Antibody Fv design against an AraC/XylS-type helix-turn-helix domain

The chemical problem at this site was how to grip a largely polar, helical surface. Glutamates, glutamines, histidines and lysines lay among a few tyrosines and aliphatic side chains, and a binder covering those polar groups had to replace the hydrogen bonds they would otherwise make with water. The target was an HTH AraC/XylS-type domain-containing protein from the Bacteroidota/Chlorobiota group.

Target sequence: MIALTGVSASRFVRNYRLEHAHQLLQNKVGTVSEIAYRVGYSSPAYFTKCFTEDYGISPSQVKKEV

Starting Fv: VH: QVQLQESGPGLVKPSETLSLTCTVSGGIFLSKYIRLGWIRQPPGKGLEWIGSISYSRSTYYNPSLKSRVTISVDTSKNQFSLKMNSMTAADTAVYYCARLYLEYRLGSRGRRNSFIVYWGQGTLVTVSS VL: QSALTQPPSVSGAPGQRVAISCTGSSALIGDDNSVHWYQQLPRTAPKLLIYGNSNRRSGVPDRFSGSQSGTSASLVITGLQPEDEADYFCQSTDSSTGAIVFGTGTKVTVL

A model of the two together, with the target as the first chain:
Amino acid sequence: MIALTGVSASRFVRNYRLEHAHQLLQNKVGTVSEIAYRVGYSSPAYFTKCFTEDYGISPSQVKKEV
Amino acid sequence: QVQLQESGPGLVKPSETLSLTCTVSGGIFLSKYIRLGWIRQPPGKGLEWIGSISYSRSTYYNPSLKSRVTISVDTSKNQFSLKMNSMTAADTAVYYCARLYLEYRLGSRGRRNSFIVYWGQGTLVTVSS
Amino acid sequence: QSALTQPPSVSGAPGQRVAISCTGSSALIGDDNSVHWYQQLPRTAPKLLIYGNSNRRSGVPDRFSGSQSGTSASLVITGLQPEDEADYFCQSTDSSTGAIVFGTGTKVTVL
């Protein structure tokens, strides 16, 4: 249950989407924009902002490092 | 480009404590999906994971070494350290610092897998009187 | 205790195919973990070749491929080149303990 984990429902959805995106980025299964749309973001720029805030590294940098 | 560099003494006397530091440059030091770790390799032998530390400062140690290992982080210097007590000749090895990435597997019930993207160049530590 | 076992050595002539096996318990190789592969040239640090069973790191030639089935994983080098002469290590994470475990290592010799 979300309340027992210490996160809100919107934060839980954000965590879920960004973790899925992280997997796709590591596995190089699309462009940053394609991955943003696939995991439920309508703005790749907003996706990049959220991902970078939470992970400390940009989606493009994840792909580059692997 | 991310680079890792080990520093510390190359010679340690038996029963003394090894202290090594790793400086991380050219990229993000530590984040939610990155762990920092130490791996060693005795001359002519295989690789042994010593331990890792997460961005939340949780530590993970090889059970066979756990009683004498401490890993810590200094974010102000982009450095992390290894201390290993009670060194013996069996601890003579090349010591590598490492930057580990967490592999996320959606729907998995298992432990987070990790793999090493960046290795330091290694430093030989000899235990001898 | 937990071990990933590799053949000590394999060899092949230039242009040939070699395969390196990596076997372990179901806690080390199975549905809940991935196998990663490293190349170590003489007197150098290991380098990541393959991660997540089969993903090549950027810059790794297509002649390197990885796979996993059951409690076994494999690294295959096709079109063997002299520069492929090195030690190769597999690695996984023990699903029961969280410990990182390396394979015993394989020396590839190019004849």
């Amino acid at each position: 249950m979300i309340a027992l984990t210490g996160v809100s429902a919107s934060r839980f959805v954000r965590n879920y989407r960004l973790e899925h995106a992280h997997q796709l980025l590591q596995n190089k299964v699309g462009t940053v924009s394609e991955i943003a749309y696939r995991v439920g973001y309508s703005s790749p720029a907003y996706f990049t902002k959220c991902f970078t805030e939470d992970y400390g590294i940009s989606p493009s940098q994840v792909k580059k490092e692997v | 480009q991310v680079q890792l560099q080990e520093s510390g003494p190359g010679l340690v006397k038996p029963s003394e404590t090894l202290s090594l530091t790793c400086t991380v440059s050219g990229g993000i030091f530590l984040s939610k999906y990155i762990r920092l770790g130490w791996i060693r390799q005795p001359p002519g032998k295989g690789l042994e994971w010593i331990g890792s530390i997460s961005y939340s400062r949780s530590t993970y140690y090889n059970p066979s070494l756990k009683s004498r290992v401490t890993i810590s982080v200094d974010t102000s210097k982009n450095q992390f350290s290894l201390k290993m007590n009670s060194m013996t000749a069996a601890d003579t090895a090349v010591y590598y610092c490492a930057r580990l990435y967490l592999e996320y597997r959606l729907g998995s019930r298992g432990r987070r897998n990790s793999f090493i993207v960046y290795w330091g160049q290694g430093t030989l530590v000899t235990v001898s009187s | 205790q937990s071990a990933l076992t590799q053949p000590p050595s394999v060899s092949g002539a230039p242009g040939q195919r070699v395969a390196i096996s990596c076997t372990g318990s179901s806690a080390l190789i199975g549905d809940d973990n991935s196998v990663h592969w490293y190349q170590q040239l003489p007197r150098t640090a290991p380098k990541l070749l393959i991660y997540g069973n089969s993903n090549r790191r950027s810059g790794v030639p297509d002649r390197f491929s990885g796979s996993q089935s059951g409690t076994s994983a494999s690294l295959v080098i096709t079109g063997l080149q002299p520069e492929d002469e090195a030690d190769y290590f597999c690695q996984s994470t023990d699903s029961s303990t969280g410990a990182i475990v390396f394979g015993t290592g394989t020396k590839v010799t190019v004849l």

Every structure and outcome here came from computational prediction, and none was measured in an experiment. Binder residues carry H: for the heavy chain or L: for the light chain, and target residues have no prefix. Numbering is sequential along each chain and follows no antibody scheme. Each candidate was built from and compared with the working design, the best one up to that point.

1. H:S31A/L:S58H changed two serines. H:S31, in CDR-H1, had hydrogen-bonded to the backbone of Y55, while L:S58, in CDR-L2, had bonded to K28 and made a backbone-to-backbone hydrogen bond with V66. The candidate came out far ahead in the prediction and became the working design. H:A31 only grazed Y55, and L:H58 kept the V66 bond but not the one to K28. Elsewhere, H:Y104 gained contact with H22 and Y55, and H:I28 left I57. The contacts of the mutated residues did not explain the gain, though a better seating of CDR-H3 may have contributed.

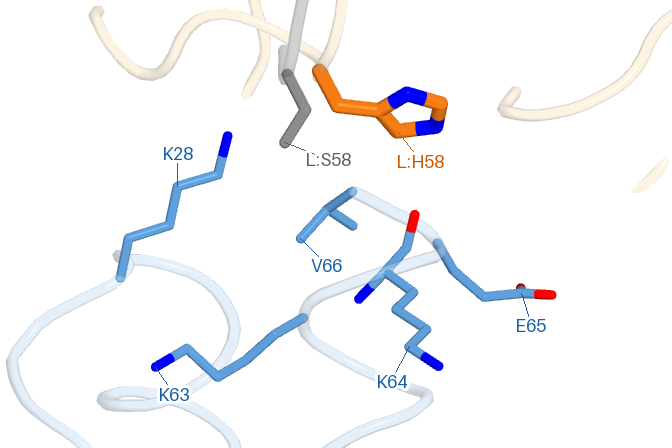
L:S58H beside target K28, K63, K64, E65 and V66, with the old side chain gray, the new one orange and the target residues blue. The close-ups each come from a single predicted structure, whose polar contacts are dashed; the text goes by what most predictions agree on, which may be fewer bonds.

2. H:L106F/H:Y118H altered two CDR-H3 positions. H:L106 had rested against Y16 and H20, with its backbone hydrogen-bonded to Q23, and H:Y118 had just reached E65. In the prediction, this pair fell far behind the working design. H:F106 kept the leucine's contacts, H:H118 lay against E65 and H:I28 returned to I57, but the salt bridge from H:R112 to E19 disappeared. Losing that charge pair was a plausible cost, although it could not be assigned to either mutation.

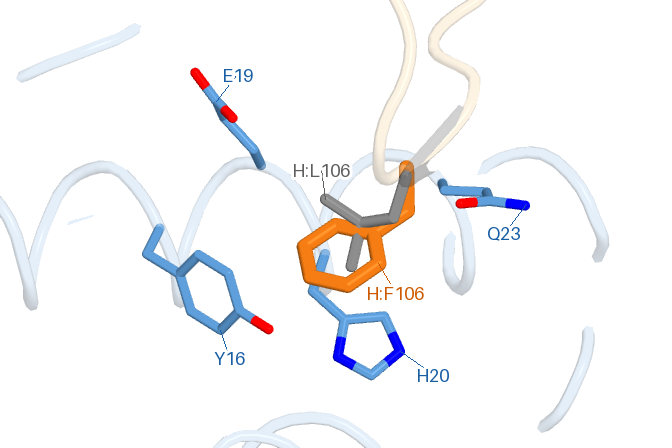
H:L106F with target Y16, E19, H20 and Q23.

3. H:R112Y/L:Y51L replaced the arginine paired with E19 and a framework tyrosine that had touched Q26 and V66 while hydrogen-bonding to the Q26 backbone. The prediction put the candidate far behind. It could not be placed reliably on the target, so no new contacts could be read. Tyrosine lacks the charge for a salt bridge and leucine has no hydroxyl, and either loss might have unsettled the complex.

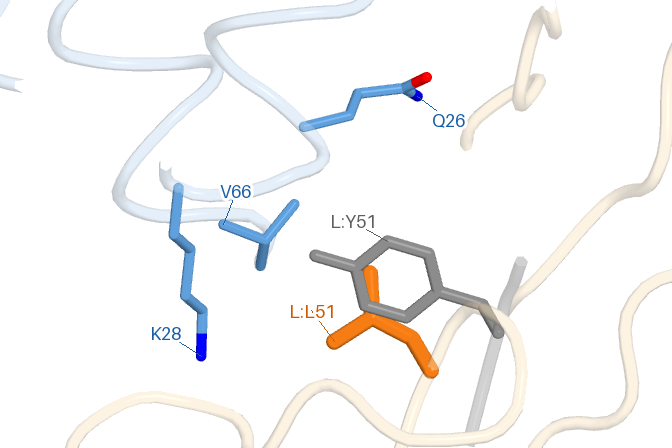
L:Y51L with target Q26, K28 and V66.

4. H:Y101S/L:R57H changed two neighbours of the target's C-terminus. H:Y101 had hydrogen-bonded to H22 and lain against both H22 and V66, while L:R57 had bonded to the E65 backbone and touched V66. This candidate trailed by a large margin in the prediction. H:S101 merely brushed Q26, and L:H57 stayed against V66 without the E65 bond. Added contacts from H:I28 to I57 and H:F115 to Q26 did not compensate. The shorter side chains probably could not reach the old hydrogen-bond partners.

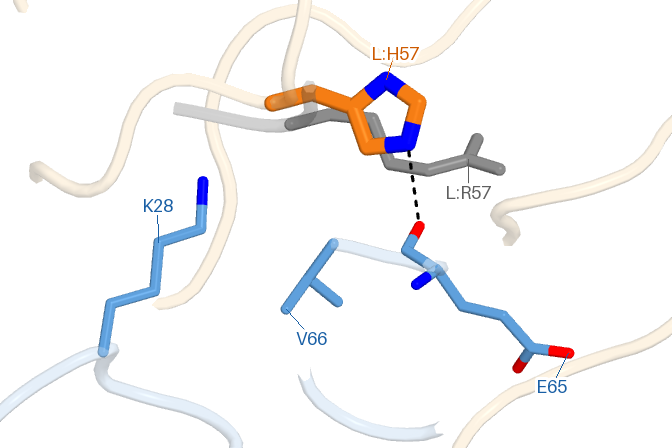
L:R57H with target K28, E65 and V66.

5. H:L102Y/L:Y51G involved two partners of Q26. H:L102 had bonded to it through its own backbone, and L:Y51 had bonded to the Q26 backbone while covering Q26 and V66. The result was far behind in the prediction. The Fv adopted a different pose, in which neither new residue held a consistent contact. Glycine removed both ring and hydroxyl, which may have undone the hold on Q26, though the bulkier H:Y102 could also have disturbed the loop.

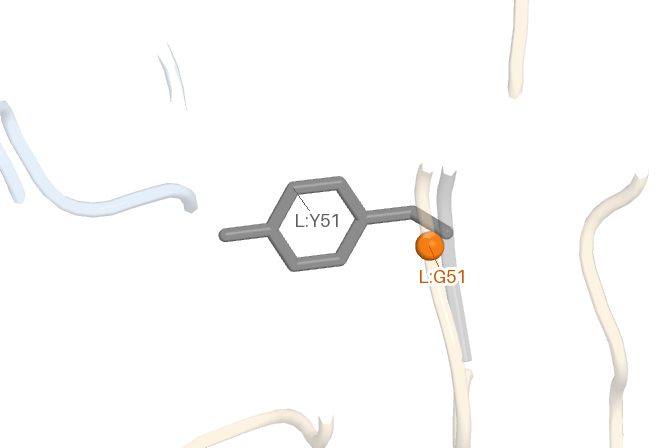
L:Y51G, with the earlier binder laid onto the candidate's pose and no target residue close enough to be drawn.

6. H:E103R/H:Y118N replaced residues that had only skimmed Q26 and E65, respectively. The prediction left this candidate a long way behind. H:R103 made a hydrogen bond to N27 and H:I28 regained I57, but H:Y104 lost its contacts with E19 and Y55 and its backbone bond to Q26. The new bond seemed to come at the expense of the neighbouring residue's fit, although a role for H:Y118N could not be excluded.

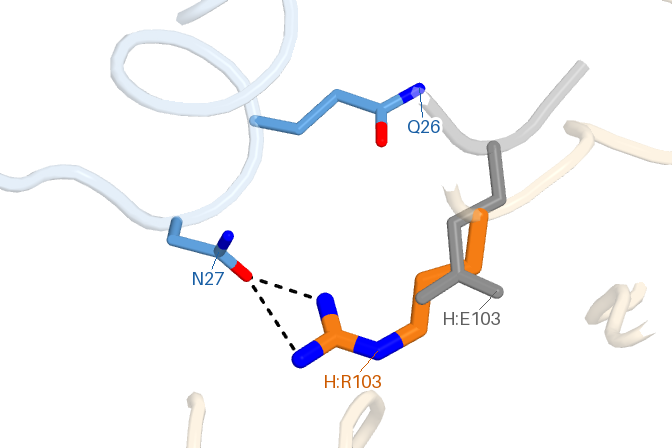
H:E103R with target Q26 and N27.

7. H:R99W/H:L102T changed the arginine that had formed a salt bridge with E65 and the leucine whose backbone had bonded to Q26. Together they came out far behind in the prediction. The binder sat differently, with H:W99 against Y55 and H:T102 lacking a stable partner. A neutral indole cannot balance a carboxylate, so the missing salt bridge may have helped release the original pose.

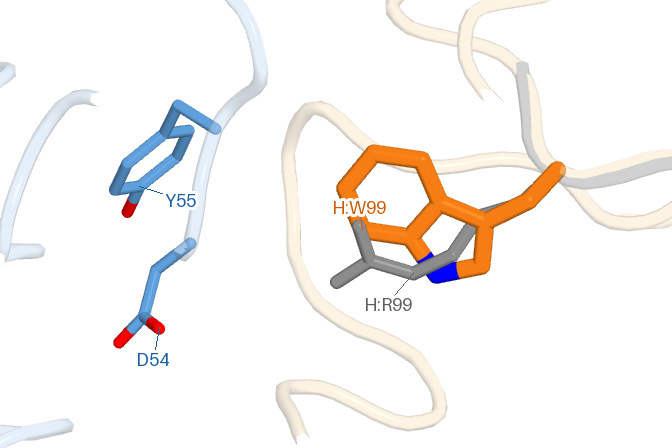
H:R99W with target D54 and Y55, the earlier binder laid onto the candidate's pose.

8. H:L106S/L:R57Y acted on two parts of the site. H:L106 had covered Y16 and H20 and bonded through its backbone to Q23, while L:R57 had held the E65 backbone and touched V66. In the prediction the candidate landed far behind, and no dependable pose emerged. Chemistry suggested two possible costs: serine offered little nonpolar surface to the target's rings, and tyrosine lacked arginine's flexible, positively charged donor group.

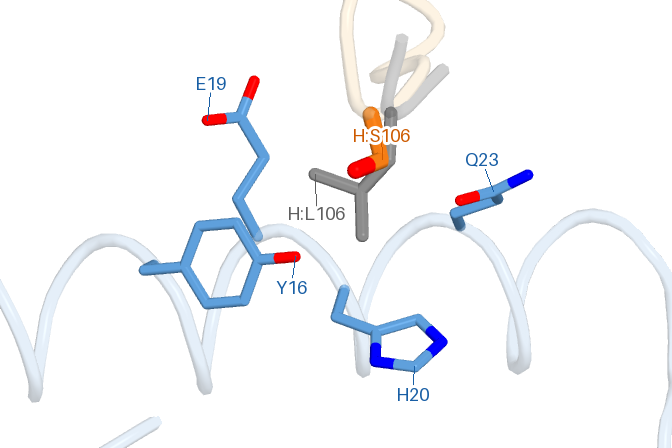
H:L106S with target Y16, E19, H20 and Q23, the candidate laid onto the earlier design's pose.

9. H:Y104R/L:N55W replaced a tyrosine that had lain among E19, H22, Q23 and Y55, its backbone bonded to Q26, and an asparagine that had hydrogen-bonded to N27. The working design stayed far ahead of this candidate in the prediction. The pose shifted, leaving H:R104 at the edge of Q26 and L:W55 without a lasting contact. H:Y101 reached I57, but H:Y33 left it, and H:L106 came away from Y16 and H20. A long charged side chain at H:104, a bulky ring at L:55, or both may have displaced the loops.

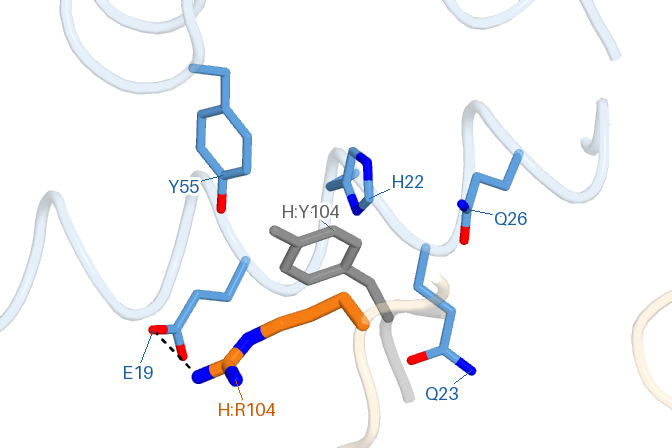
H:Y104R with target E19, H22, Q23, Q26 and Y55.

10. H:Y33W/H:Y104F exchanged two tyrosines for other aromatics. H:Y33 had leaned on Y55 and I57, and H:Y104 had contacted E19, H22, Q23, Q26 and Y55. The pair finished far behind in the prediction. H:W33 kept its partners and added contact with H22 and a hydrogen bond to the Y55 backbone. H:F104 retained H22, Q23 and the backbone bond to Q26 but lost E19 and Y55. Reduced coverage of E19 may have mattered, but these mixed changes did not clearly explain so large a drop.

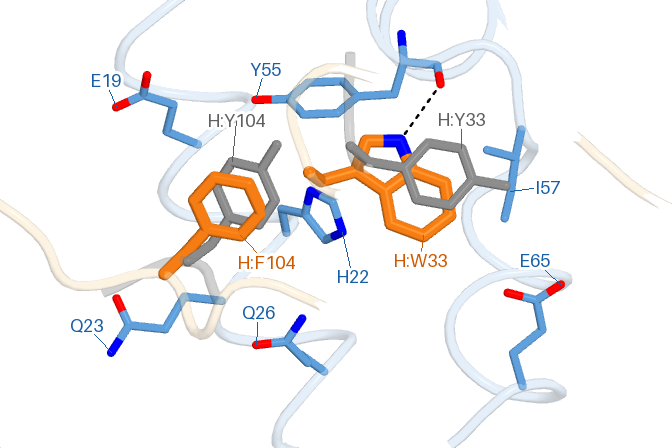
H:Y33W/H:Y104F with target E19, H22, Q23, Q26, Y55, I57 and E65.

11. H:L106G/H:F115L removed the side chain lying on Y16 and H20 and shrank one that had touched V66. The prediction placed the candidate far behind, with no trustworthy arrangement of the complex. Glycine may have cost both nonpolar contact and loop rigidity, but its effect could not be separated from the loss of the H:F115 ring.

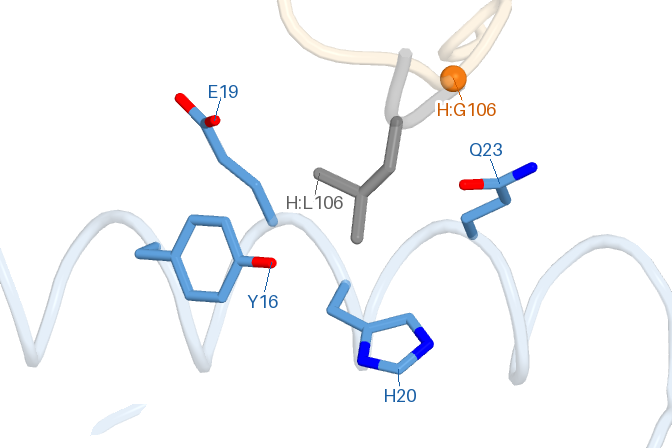
H:L106G with target Y16, E19, H20 and Q23.

12. H:L106G/H:N113S again removed the leucine from Y16 and H20, this time alongside a mutation at a residue with no regular target contact. This candidate also came out far behind in the prediction. Neither new residue engaged the target consistently, so the backbone bond to Q23 was gone too, and H:Y104 lost Y55. That pointed more directly to the leucine, although H:N113 could have helped shape the loop.

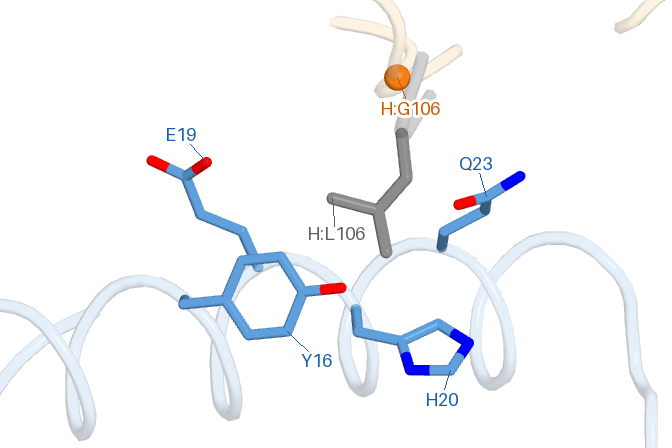
H:L106G in this pairing, with target Y16, E19, H20 and Q23.

13. H:R105Q/H:L106V neutralized an arginine that had brushed Q23 and shortened the leucine that had contacted Y16, H20 and Q23. By a wide margin, the candidate fell behind in the prediction. H:Q105 made a backbone hydrogen bond to E19, but H:V106 had no persistent contact. Elsewhere H:I28 met I57, H:A31 met G56 and H:Y101 traded V66 for V62, while H:Y33 lost I57 and H:Y104 lost E19. Being hydrophobic was perhaps not enough at H:106, where valine lacked leucine's reach.

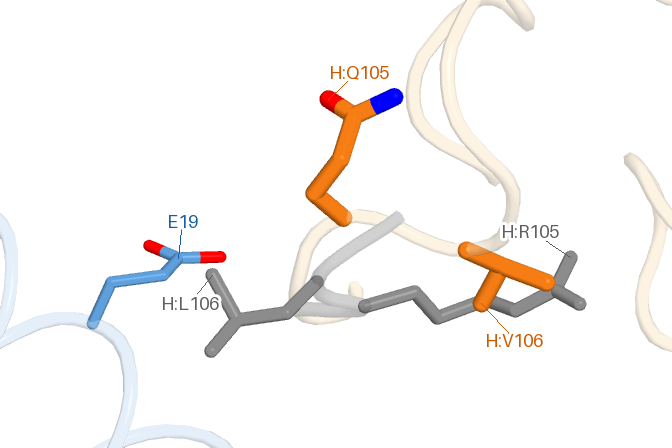
H:R105Q/H:L106V with target E19, the earlier binder laid onto the candidate's pose.

14. H:E103Q/H:Y104V neutralized the glutamate at the edge of Q26 and put a small branched residue in place of the tyrosine among E19, H22, Q23 and Y55. The candidate came out ahead in the prediction, and both mutations joined the working design. H:Q103 still only grazed Q26. H:V104 gave up Y55 but nestled against E19, H22, Q23 and Q26, keeping the backbone bond to Q26. H:Y33 left I57 and hydrogen-bonded to E19, H:Y101 gained V62, and H:F115 gained Q26. The compact valine may have let its neighbours settle closer, though removing a negative charge could also have helped.

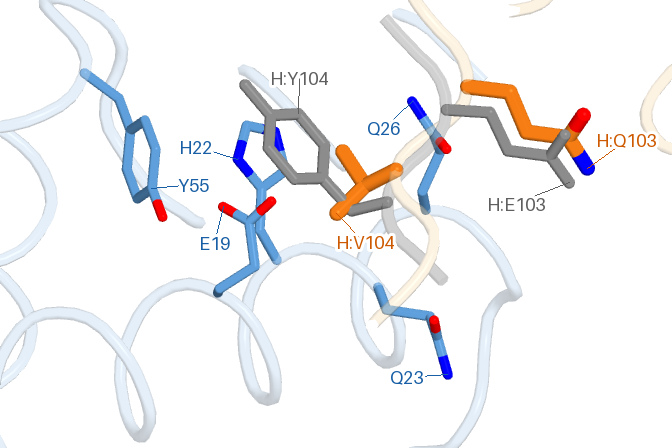
H:E103Q/H:Y104V with target E19, H22, Q23, Q26 and Y55.

15. L:R56D/L:R57Q changed adjacent CDR-L2 arginines. L:R56 had bonded through its backbone to K28, and L:R57 had bonded to the E65 backbone while lying along E65 and V66. Against the updated working design, the candidate ended far behind in the prediction. In a different pose, L:D56 lightly touched Q61 and K64, and L:Q57 had no settled partner. Replacing two positive charges with a negative and a neutral residue probably suited the target's acidic C-terminal end poorly.

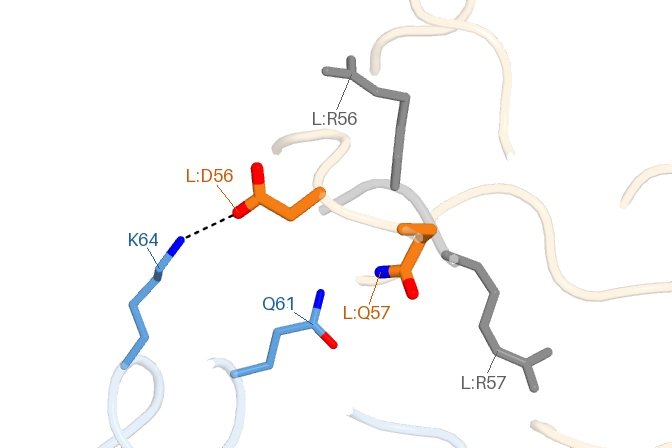
L:R56D/L:R57Q with target Q61 and K64, the earlier binder laid onto the candidate's pose.

The best design overall was candidate 14, carrying H:S31A/H:E103Q/H:Y104V/L:S58H. It came out far ahead of the starting Fv in the prediction, with a confidently modelled interface.

Final Fv: VH: QVQLQESGPGLVKPSETLSLTCTVSGGIFLAKYIRLGWIRQPPGKGLEWIGSISYSRSTYYNPSLKSRVTISVDTSKNQFSLKMNSMTAADTAVYYCARLYLQVRLGSRGRRNSFIVYWGQGTLVTVSS VL: QSALTQPPSVSGAPGQRVAISCTGSSALIGDDNSVHWYQQLPRTAPKLLIYGNSNRRHGVPDRFSGSQSGTSASLVITGLQPEDEADYFCQSTDSSTGAIVFGTGTKVTVL

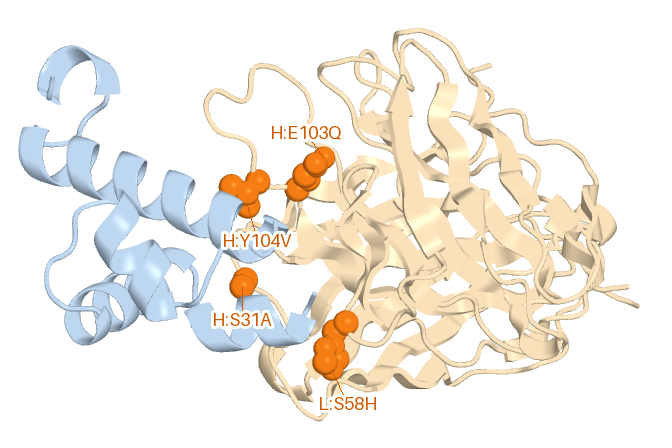
The whole final complex, with the target pale blue, the binder pale orange and the side chains that differ from the start shown as orange spheres.

Because all mutations came in pairs, preferences at single positions remained inferences. Along the target helix from Y16 to N27, the predictions favored a close-fitting CDR-H3. It had leucine at H:106 against Y16 and H20, compact valine at H:104 together with neutral glutamine at H:103, and backbone hydrogen bonds from H:102, H:104 and H:106 to Q26 or Q23. Arginines at H:99 and H:112 matched the charges of E65 and E19, and tyrosines at H:33, H:101 and L:51 combined ring contact with hydrogen bonds to E19, H22 and the Q26 backbone. The favored CDR-L2 kept asparagine at L:55 for N27 and arginines at L:56 and L:57 near K28 and the C-terminus, while H:F115 covered Q26 and V66. Alanine at H:31 and histidine at L:58 were favored as a pair.

The predictions disfavored candidates that resized H:L106, lost either salt bridge, stripped the ring from H:Y101 or L:Y51, introduced arginine at H:103 or H:104, or took positive charge out of CDR-L2. An extra hydrogen bond was not enough when existing contacts were lost around it. What they favored was side chains that fitted closely around E19, H22 and Q26 while preserving the contacts at Y16 and H20 on one side and E65 and V66 on the other.